# Designing a Nanobody Against an mRNA Interferase

The target is an mRNA interferase from Syntrophomonadaceae, and the binder is a nanobody numbered sequentially along its chain. Structures and binding effects alike were computed here, and none was measured.

Target sequence: MVINQGDIYWYTFPTPEGSQPMGRRPVVVVQNNICNQSRVNTVIICPLTTNLRLAIAPGNILLETGEANIPKQSVINVSQVQSIDKSSLGEYIGSLSMARIYELIKGLQMWLIPKEPVKE

Starting binder, the first incumbent: EVQLLESGGGLVQPGGSLRLSCAASGRTSGIYRMGWFRQAPGKGREFVATINRSGDITYYGDSVKGRFTISRDNSKNTAYLQMNSLRAEDTAVYYCAAAAAVRDSSGNYEEKLYWGQGTQVTVSS

Modelled complex:
């Protein structure tokens, strides 16, 4: 199985604890291709949702209908980034363009770049 | 706190145009994304458009793409929604939303979503 950054797969989330995603959802591979081609058995993903209310949330990306074979507008929910086993990826759906991959990584960086609370 | 005040709603004929404004006040320096949502009677809140702080990334719901344009004026902390080629199905209360990084009452940084009170748009002969 060849996994590339920006690929979208079906994935079934296990029963969650807390606020983690659940059910069968598309997920996008955010891990770069050097890491994807390594001997590491895991892959870093973000889930997609059709709940477009999340389009305004920090760092989230809106995918258009038909983009990467996605049948409806969907939001990549970057705050729910997580690591899963490569073997748990289901059916391939499609792949993001390079421009969209860069937009996705920029959105993830909103959550990851160090920021400190403002002291008063 | 961030306060959002929508304006520009009203009654308009099919095929017409309308421009909504959303003025943000209060601690506006933390706002990094603004947008519009709408709610028609008996329906859930529907995504319309968003725009980031720099204005270079805009997203639109499929039902409005090509007809509506979101923009912003950072000097006035105001977002705009230009609505062209209006249809009866565009009739709804339009809500402004802002995503911001703000401090809570304990001084801790948090991400928060603010909503305006809404402005009515009615498209009717």
């Amino acid at each position: 199985m060849v996994i590339n950054q920006g690929d979208i797969y079906w994935y079934t989330f296990p029963t969650p604890e807390g606020s983690q995603p659940m059910g069968r959802r598309p997920v996008v591979v955010v891990q770069n291709n050097i890491c994807n081609q390594s001997r590491v058995n895991t892959v870093i993903i973000c889930p997609l949702t059709t709940n477009l209310r999340l389009a305004i949330a920090p760092g989230n990306i809106l995918l258009e209908t038909g983009e990467a074979n996605i049948p409806k507008q969907s939001v990549i929910n970057v705050s729910q980034v997580q690591s899963i086993d490569k073997s748990s990826l289901g059916e391939y759906i499609g792949s993001l363009s390079m421009a969209r991959i860069y937009e996705l990584i920029k959105g993830l960086q909103m959550w990851l770049i160090p920021k400190e609370p403002v002291k008063e | 706190e961030v306060q959002l005040l929508e304006s520009g709603g009203g009654l308009v004929q099919p095929g017409g145009s309308l421009r909504l404004s959303c003025a943000a006040s209060g601690r506006t320096s933390g706002i990094y994304r603004m947008g519009w949502f709408r709610q028609a009677p008996g329906k859930g809140r529907e995504f319309v458009a968003t725009i980031n702080r720099s204005g270079d990334i805009t997203y639109y719901g499929d039902s409005v793409k090509g007809r509506f344009t979101i923009s912003r004026d950072n000097s006035k902390n105001t977002a705009y929604l230009q609505m062209n080629s209006l249809r009866a199905e565009d009739t709804a209360v339009y809500y402004c939303a802002a995503a911001a990084a703000v401090r809570d009452s304990s001084g801790n940084y948090e991400e928060k979503l603010y909503w305006g009170q809404g402005t009515q748009v009615t498209v009717s002969s």

## CDR2 and CDR3: Ile61, Leu62 and the Target's Trp111

The first variant swapped tyrosine 59 to leucine. Tyr59, in the binder's CDR2, packed on the target's Ile61 and Leu62 and hydrogen-bonded to its Glu103. A quick pass on this swap suggested that it would hurt binding badly, so the incumbent stayed. The model could not settle the variant into a reliable position on the target, so no new contacts can be read. Leucine is greasy enough for Ile61 and Leu62, but its side chain cannot hydrogen-bond to Glu103, which may be the cost.

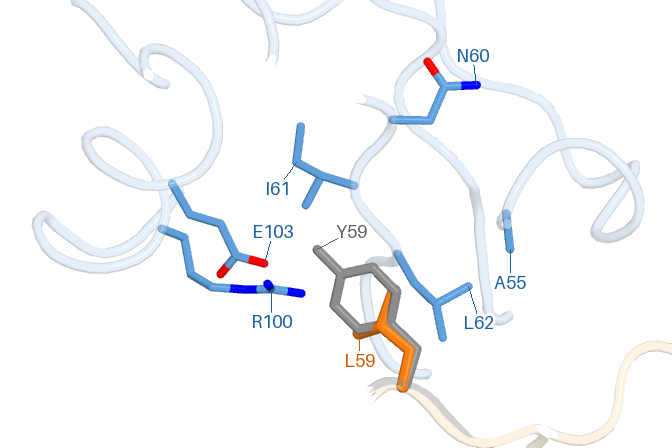
Tyrosine 59 to leucine, laid onto the earlier design's pose, with the old side chain gray, the new one orange, and target residues including Ile61, Leu62 and Glu103 blue. The close-ups each come from a single predicted structure, whose polar contacts are dashed; some don't hold up in repeat predictions, and the text doesn't count them.

The next variant swapped glutamate 111 to leucine. Glu111, in the binder's CDR3, had lain against the target's Pro58. Our model estimated that the swap boosted binding by a large margin, and it was carried forward into a new incumbent. Leu111 now packed on the target's Trp111, which happens to share its number. A nonpolar side chain probably suits that aromatic surface better than a charged one.

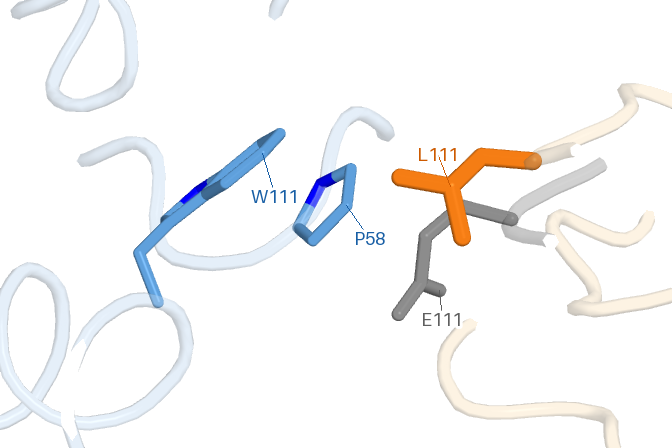
Glutamate 111 to leucine, shown with the target's Pro58 and Trp111.

Position 59 came up again, this time as tyrosine 59 to glutamate. In the new incumbent, Tyr59 still packed on Ile61 and Leu62, also rested against Glu103, and kept its hydrogen bond to that residue. Compared with the incumbent, the swap was predicted to produce far looser binding, and it was dropped. Again the model found no dependable placement. Glutamate would bring a negative charge towards the target's own Glu103 and next to two nonpolar residues, a plausible reason for the loss.

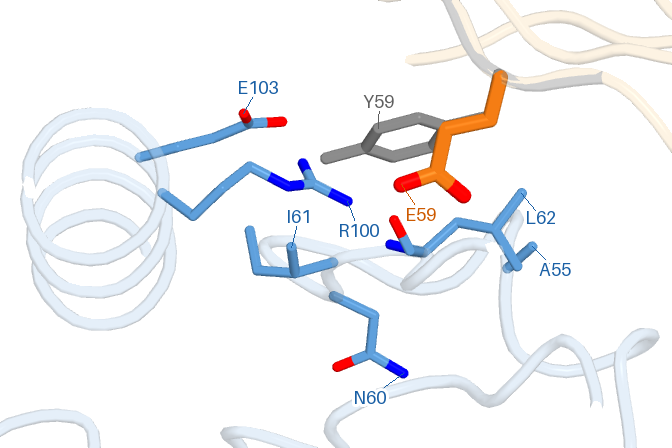
Tyrosine 59 to glutamate, laid onto the earlier design's pose, near the target's Ile61, Leu62 and Glu103.

## CDR1 and the Surface Around Ile56

Serine 29 to phenylalanine changed a CDR1 residue that had no steady contact with the target. Applied to this binder, the swap was predicted to be detrimental to binding, and the incumbent was kept. Phe29 made no steady contact either, but its surroundings shifted. The binder's Tyr32 left Pro58 and hydrogen-bonded to Glu120 instead, while the binder's Arg103 lost its hydrogen bond to the backbone of Val118. The bulky new ring may have disturbed the loop, though the contacts do not prove it.

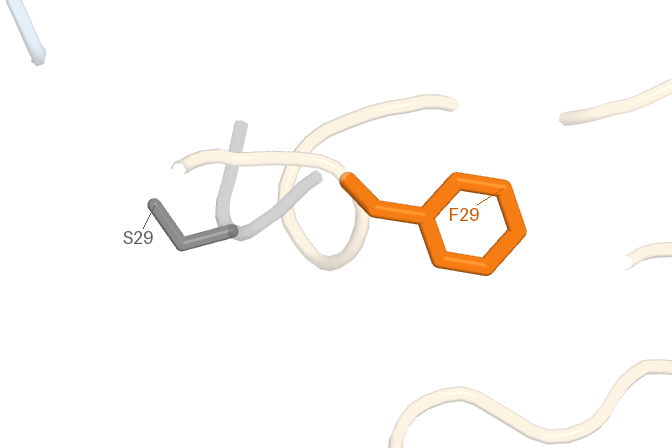
Serine 29 to phenylalanine, with no target residue close enough to be drawn.

Leucine 113 to methionine altered a CDR3 residue that packed on the target's Ile56. A quick pass suggested no real change in binding, so the incumbent stood. Met113 packed on Ile56 just as Leu113 had. Both side chains are nonpolar and similar in size, which fits the even result.

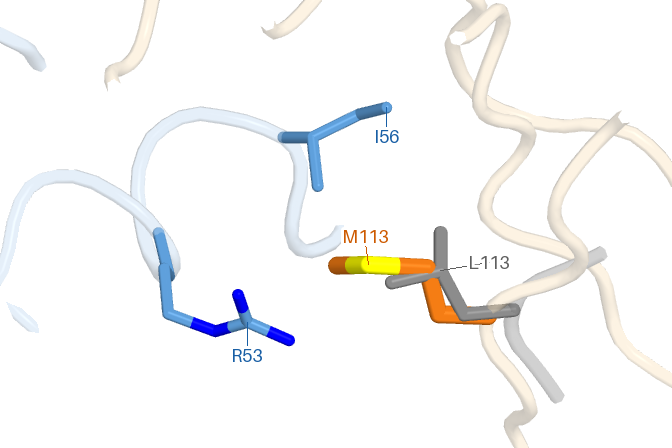
Leucine 113 to methionine, beside the target's Arg53 and Ile56.

Arginine 33 to leucine removed a charged CDR1 side chain that hydrogen-bonded to the backbone of the target's Ala55, Ala57 and Asn60 while packing on Ile56. Our model estimated that the swap sharply diminished binding, and it was not kept. The variant had no trustworthy pose. Leucine could still offer a nonpolar surface to Ile56, but it has no polar group with which to replace those hydrogen bonds, a likely source of the loss.

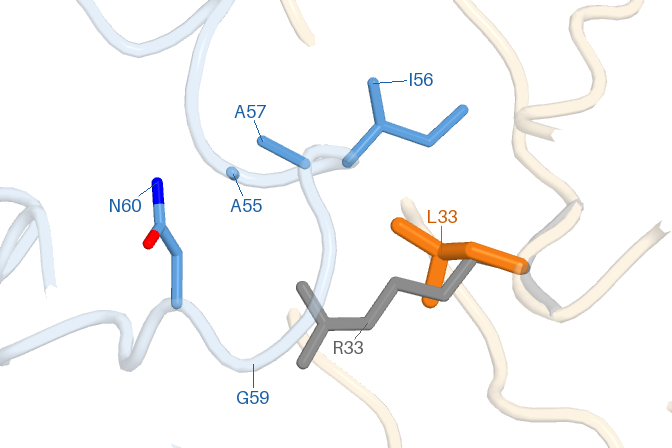
Arginine 33 to leucine, laid onto the earlier design's pose, near the target's Ala55, Ile56, Ala57 and Asn60.

## CDR2 near Lys106 and Glu103

Serine 54 to aspartate changed a CDR2 residue with no steady target contact. Compared with the incumbent, the swap was predicted to give tighter binding, and it joined leucine 111 in a new incumbent. Asp54 made no steady contact of its own, although the binder's Ala99 now packed on Pro58. The contacts therefore do not explain the gain directly. A negative charge in the general neighborhood of the target's positive Lys106 may help, but that is tentative.

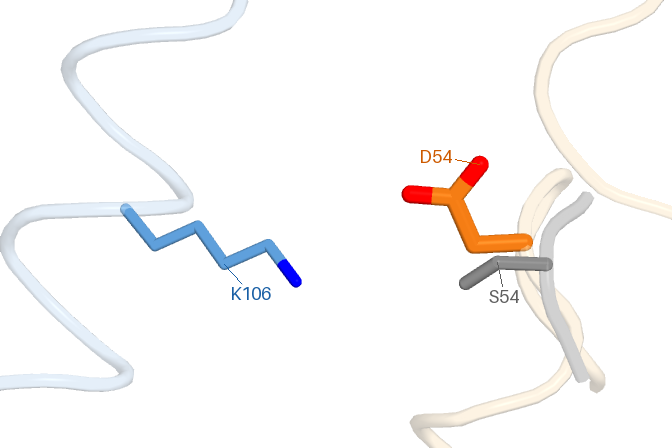
Serine 54 to aspartate, with the target's Lys106.

Tyrosine 59 to glycine took away the whole side chain that packed on Ile61, Leu62 and Glu103 and hydrogen-bonded to Glu103. Applied to this binder, it was predicted to be strongly detrimental, and the incumbent remained. Gly59 had only a marginal contact with Leu62. The binder's Phe47 moved onto Leu62, but its Asp56 lost a salt bridge with Lys106 and its Asp62 a hydrogen bond to Gln73. With no side chain, glycine could supply neither the packing nor the hydrogen bond, which probably accounts for much of the damage.

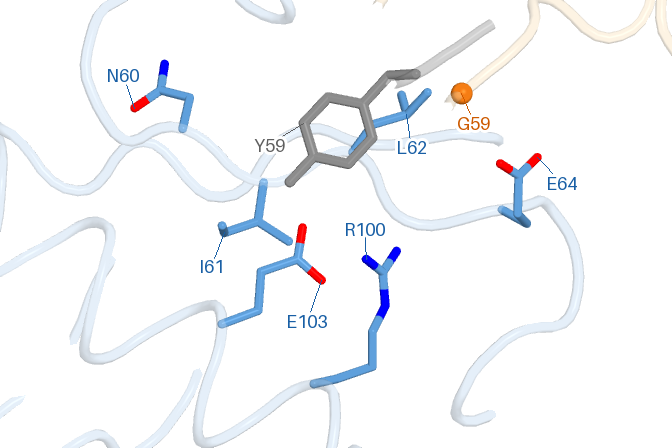
Tyrosine 59 to glycine, with target residues including Ile61, Leu62 and Glu103.

## CDR1 from Ser29 to Gly35

Serine 29 to leucine returned to the CDR1 position that had no steady contact with the target. A quick pass suggested that the swap would hurt binding, and it was set aside. Leu29 also found no steady partner, while the binder's Tyr32 lost its packing on Pro58 and Met110, and Ala99 came away from Pro58. As with phenylalanine here, a larger nonpolar side chain may have unsettled its neighbors without earning a contact in return.

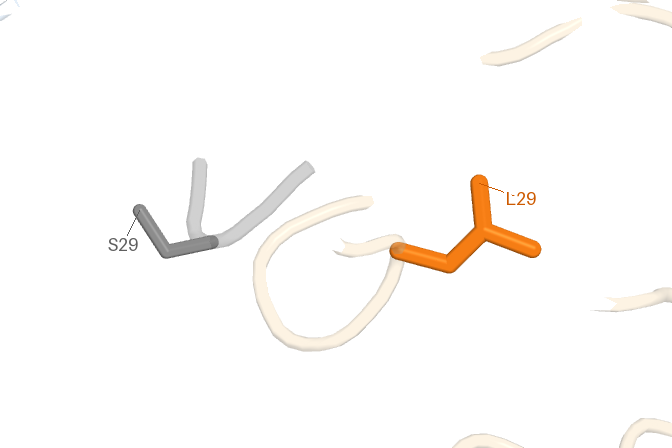
Serine 29 to leucine, with the old binder laid onto the new pose and no target residue close enough to be drawn.

Glycine 35 to serine changed the end of CDR1, where Gly35 only grazed the target's Ile56. Our model estimated that this swap greatly diminished binding, so the incumbent stayed. Ser35 still only grazed Ile56. Nearby, Tyr32 lost Met110, Arg33 lost its hydrogen bond to the backbone of Ala55, and Ala99 lost Ile56, while Tyr109 gained a hydrogen bond to the backbone of Val118. Even serine's small side chain adds bulk that glycine lacks, and this may have pushed the neighbors out of place.

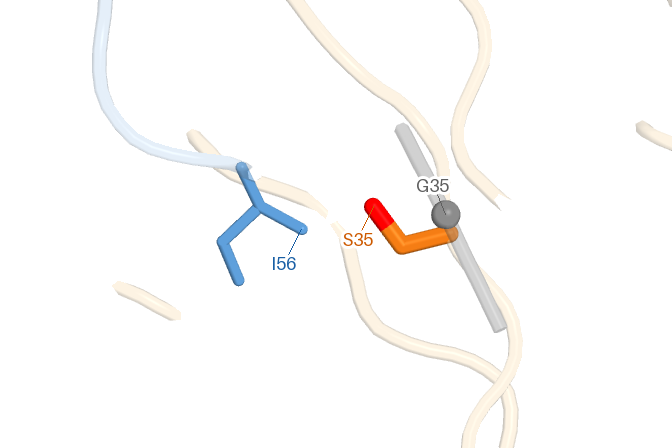
Glycine 35 to serine, beside the target's Ile56.

Tyrosine 32 to leucine replaced a CDR1 aromatic that packed on Pro58 and Met110. Compared with the incumbent, it was predicted to produce equivalent binding, and it was not carried forward. Leu32 kept Pro58 but not Met110, while the binder's Thr50 picked up packing on Ala55 and its Ala97 on Ile56. Leucine is still nonpolar, and these new contacts may have offset the one that was lost.

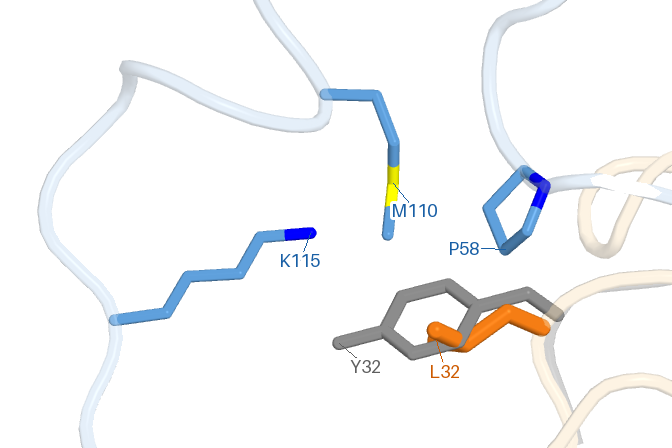
Tyrosine 32 to leucine, with the target's Pro58, Met110 and Lys115.

Arginine 27 to lysine exchanged one positive CDR1 side chain for another. In the incumbent, Arg27 made only slight contact with the target's Glu120. Applied to this binder, the swap was predicted to be neutral, and the incumbent did not change. Lys27 touched Glu120 just as lightly. The positive charge was preserved, which is consistent with the result.

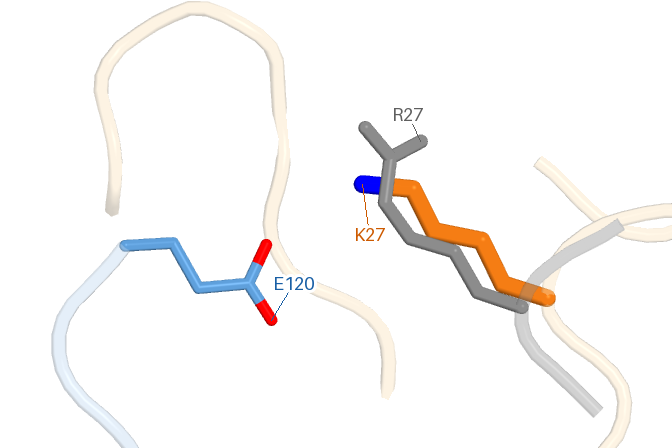
Arginine 27 to lysine, near the target's Glu120.

## CDR3 and CDR2: Ile56, Pro58 and Glu103

Asparagine 108 to tyrosine altered a CDR3 residue without a steady target contact. A quick pass suggested that binding would be about the same, and the swap was not adopted. Tyr108 made no steady contact either, so the extra aromatic surface apparently had nothing to rest on.

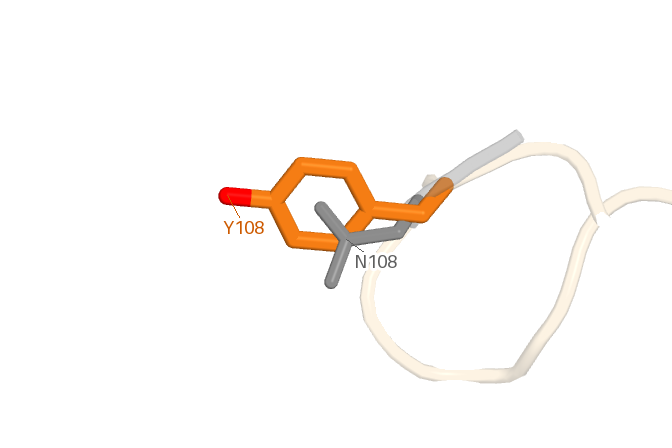
Asparagine 108 to tyrosine, with no target residue close enough to be drawn.

Leucine 113 to aspartate put a negative charge where Leu113 had packed on Ile56. Our model estimated no real change in binding, and the incumbent was retained. Asp113 kept only a faint contact with Ile56, but Thr50 gained packing on Ala55 and Ala97 on Ile56. Those contacts may have compensated for the poorer match between a charged side chain and a nonpolar one.

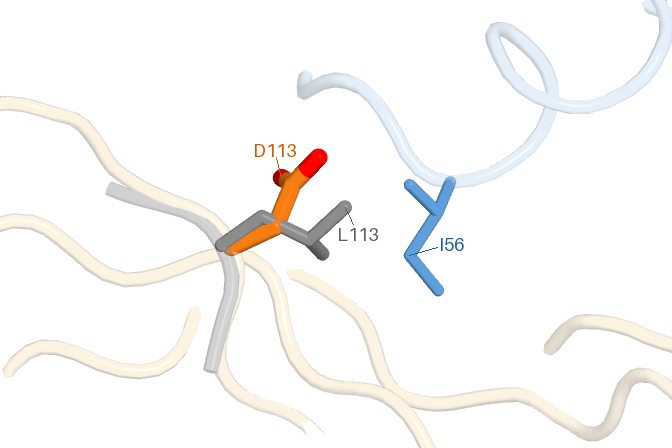
Leucine 113 to aspartate, beside the target's Ile56.

Tyrosine 59 to phenylalanine kept the aromatic ring but removed the hydroxyl. Tyr59 had packed on Ile61, Leu62 and Glu103 and hydrogen-bonded to Glu103. Compared with the incumbent, the swap was predicted to give much looser binding, and it was rejected. The model again gave no reliable pose. Since phenylalanine differs from tyrosine only by that hydroxyl, the lost hydrogen bond is the likeliest cause.

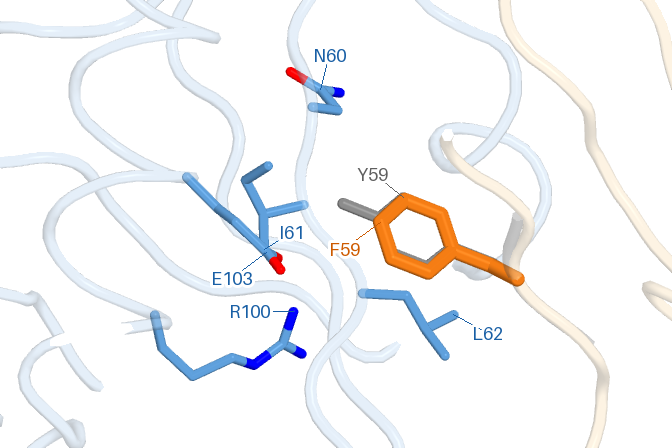
Tyrosine 59 to phenylalanine, near the target's Ile61, Leu62 and Glu103.

Alanine 99 to tyrosine enlarged a small CDR3 side chain that packed on Ile56 and Pro58. Applied to this binder, the swap was predicted to be beneficial, and it was carried forward. Tyr99 held both contacts and added Ala57. Its larger aromatic surface probably covers more of this mostly nonpolar patch.

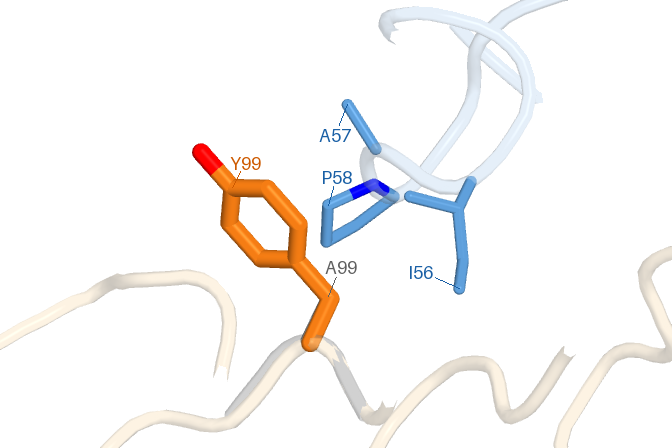
Alanine 99 to tyrosine, with the target's Ile56, Ala57 and Pro58.

## The Complete Interface

The best design overall combined leucine 111, aspartate 54 and tyrosine 99, and was predicted to bind far better than the starting binder.

Final binder: EVQLLESGGGLVQPGGSLRLSCAASGRTSGIYRMGWFRQAPGKGREFVATINRDGDITYYGDSVKGRFTISRDNSKNTAYLQMNSLRAEDTAVYYCAAYAAVRDSSGNYELKLYWGQGTQVTVSS

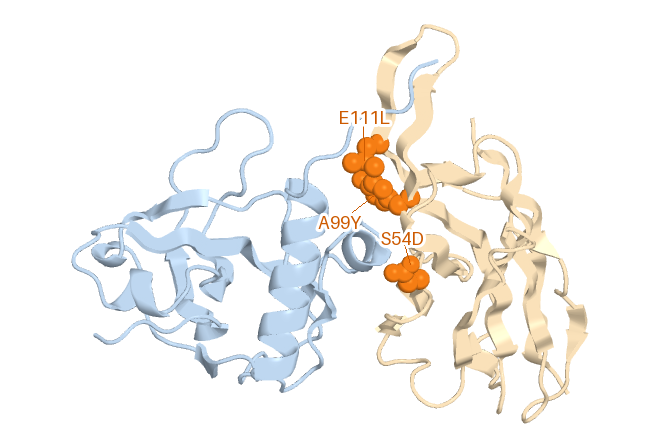
The whole final complex, with the target pale blue, the binder pale orange, and the side chains that differ from the start as orange spheres.

## What This Target Wants from a Binder

The predictions favor keeping tyrosine at position 59. Leucine, glutamate, glycine and phenylalanine all fared far worse there, which suggests that the site needs both nonpolar packing on Ile61 and Leu62 and a hydrogen bond to Glu103. They also favor arginine at 33, where leucine, the only alternative tried, could not replace the hydrogen bonds to the target's backbone.

On the CDR3 side, they favor a nonpolar side chain at 111 to meet the target's Trp111, and a large aromatic one at 99 to cover Ile56, Ala57 and Pro58. Aspartate at 54 also looks favorable, though the reason is less certain.

What to avoid is bulk in CDR1 where it earns no contact: phenylalanine and leucine at 29, and even serine at 35, were predicted to weaken binding. Other positions looked forgiving. Leucine 113 tolerated methionine and aspartate, and single swaps at 27, 32 and 108 changed little. A visible contact is therefore not always a critical one, and a residue without a contact can still matter.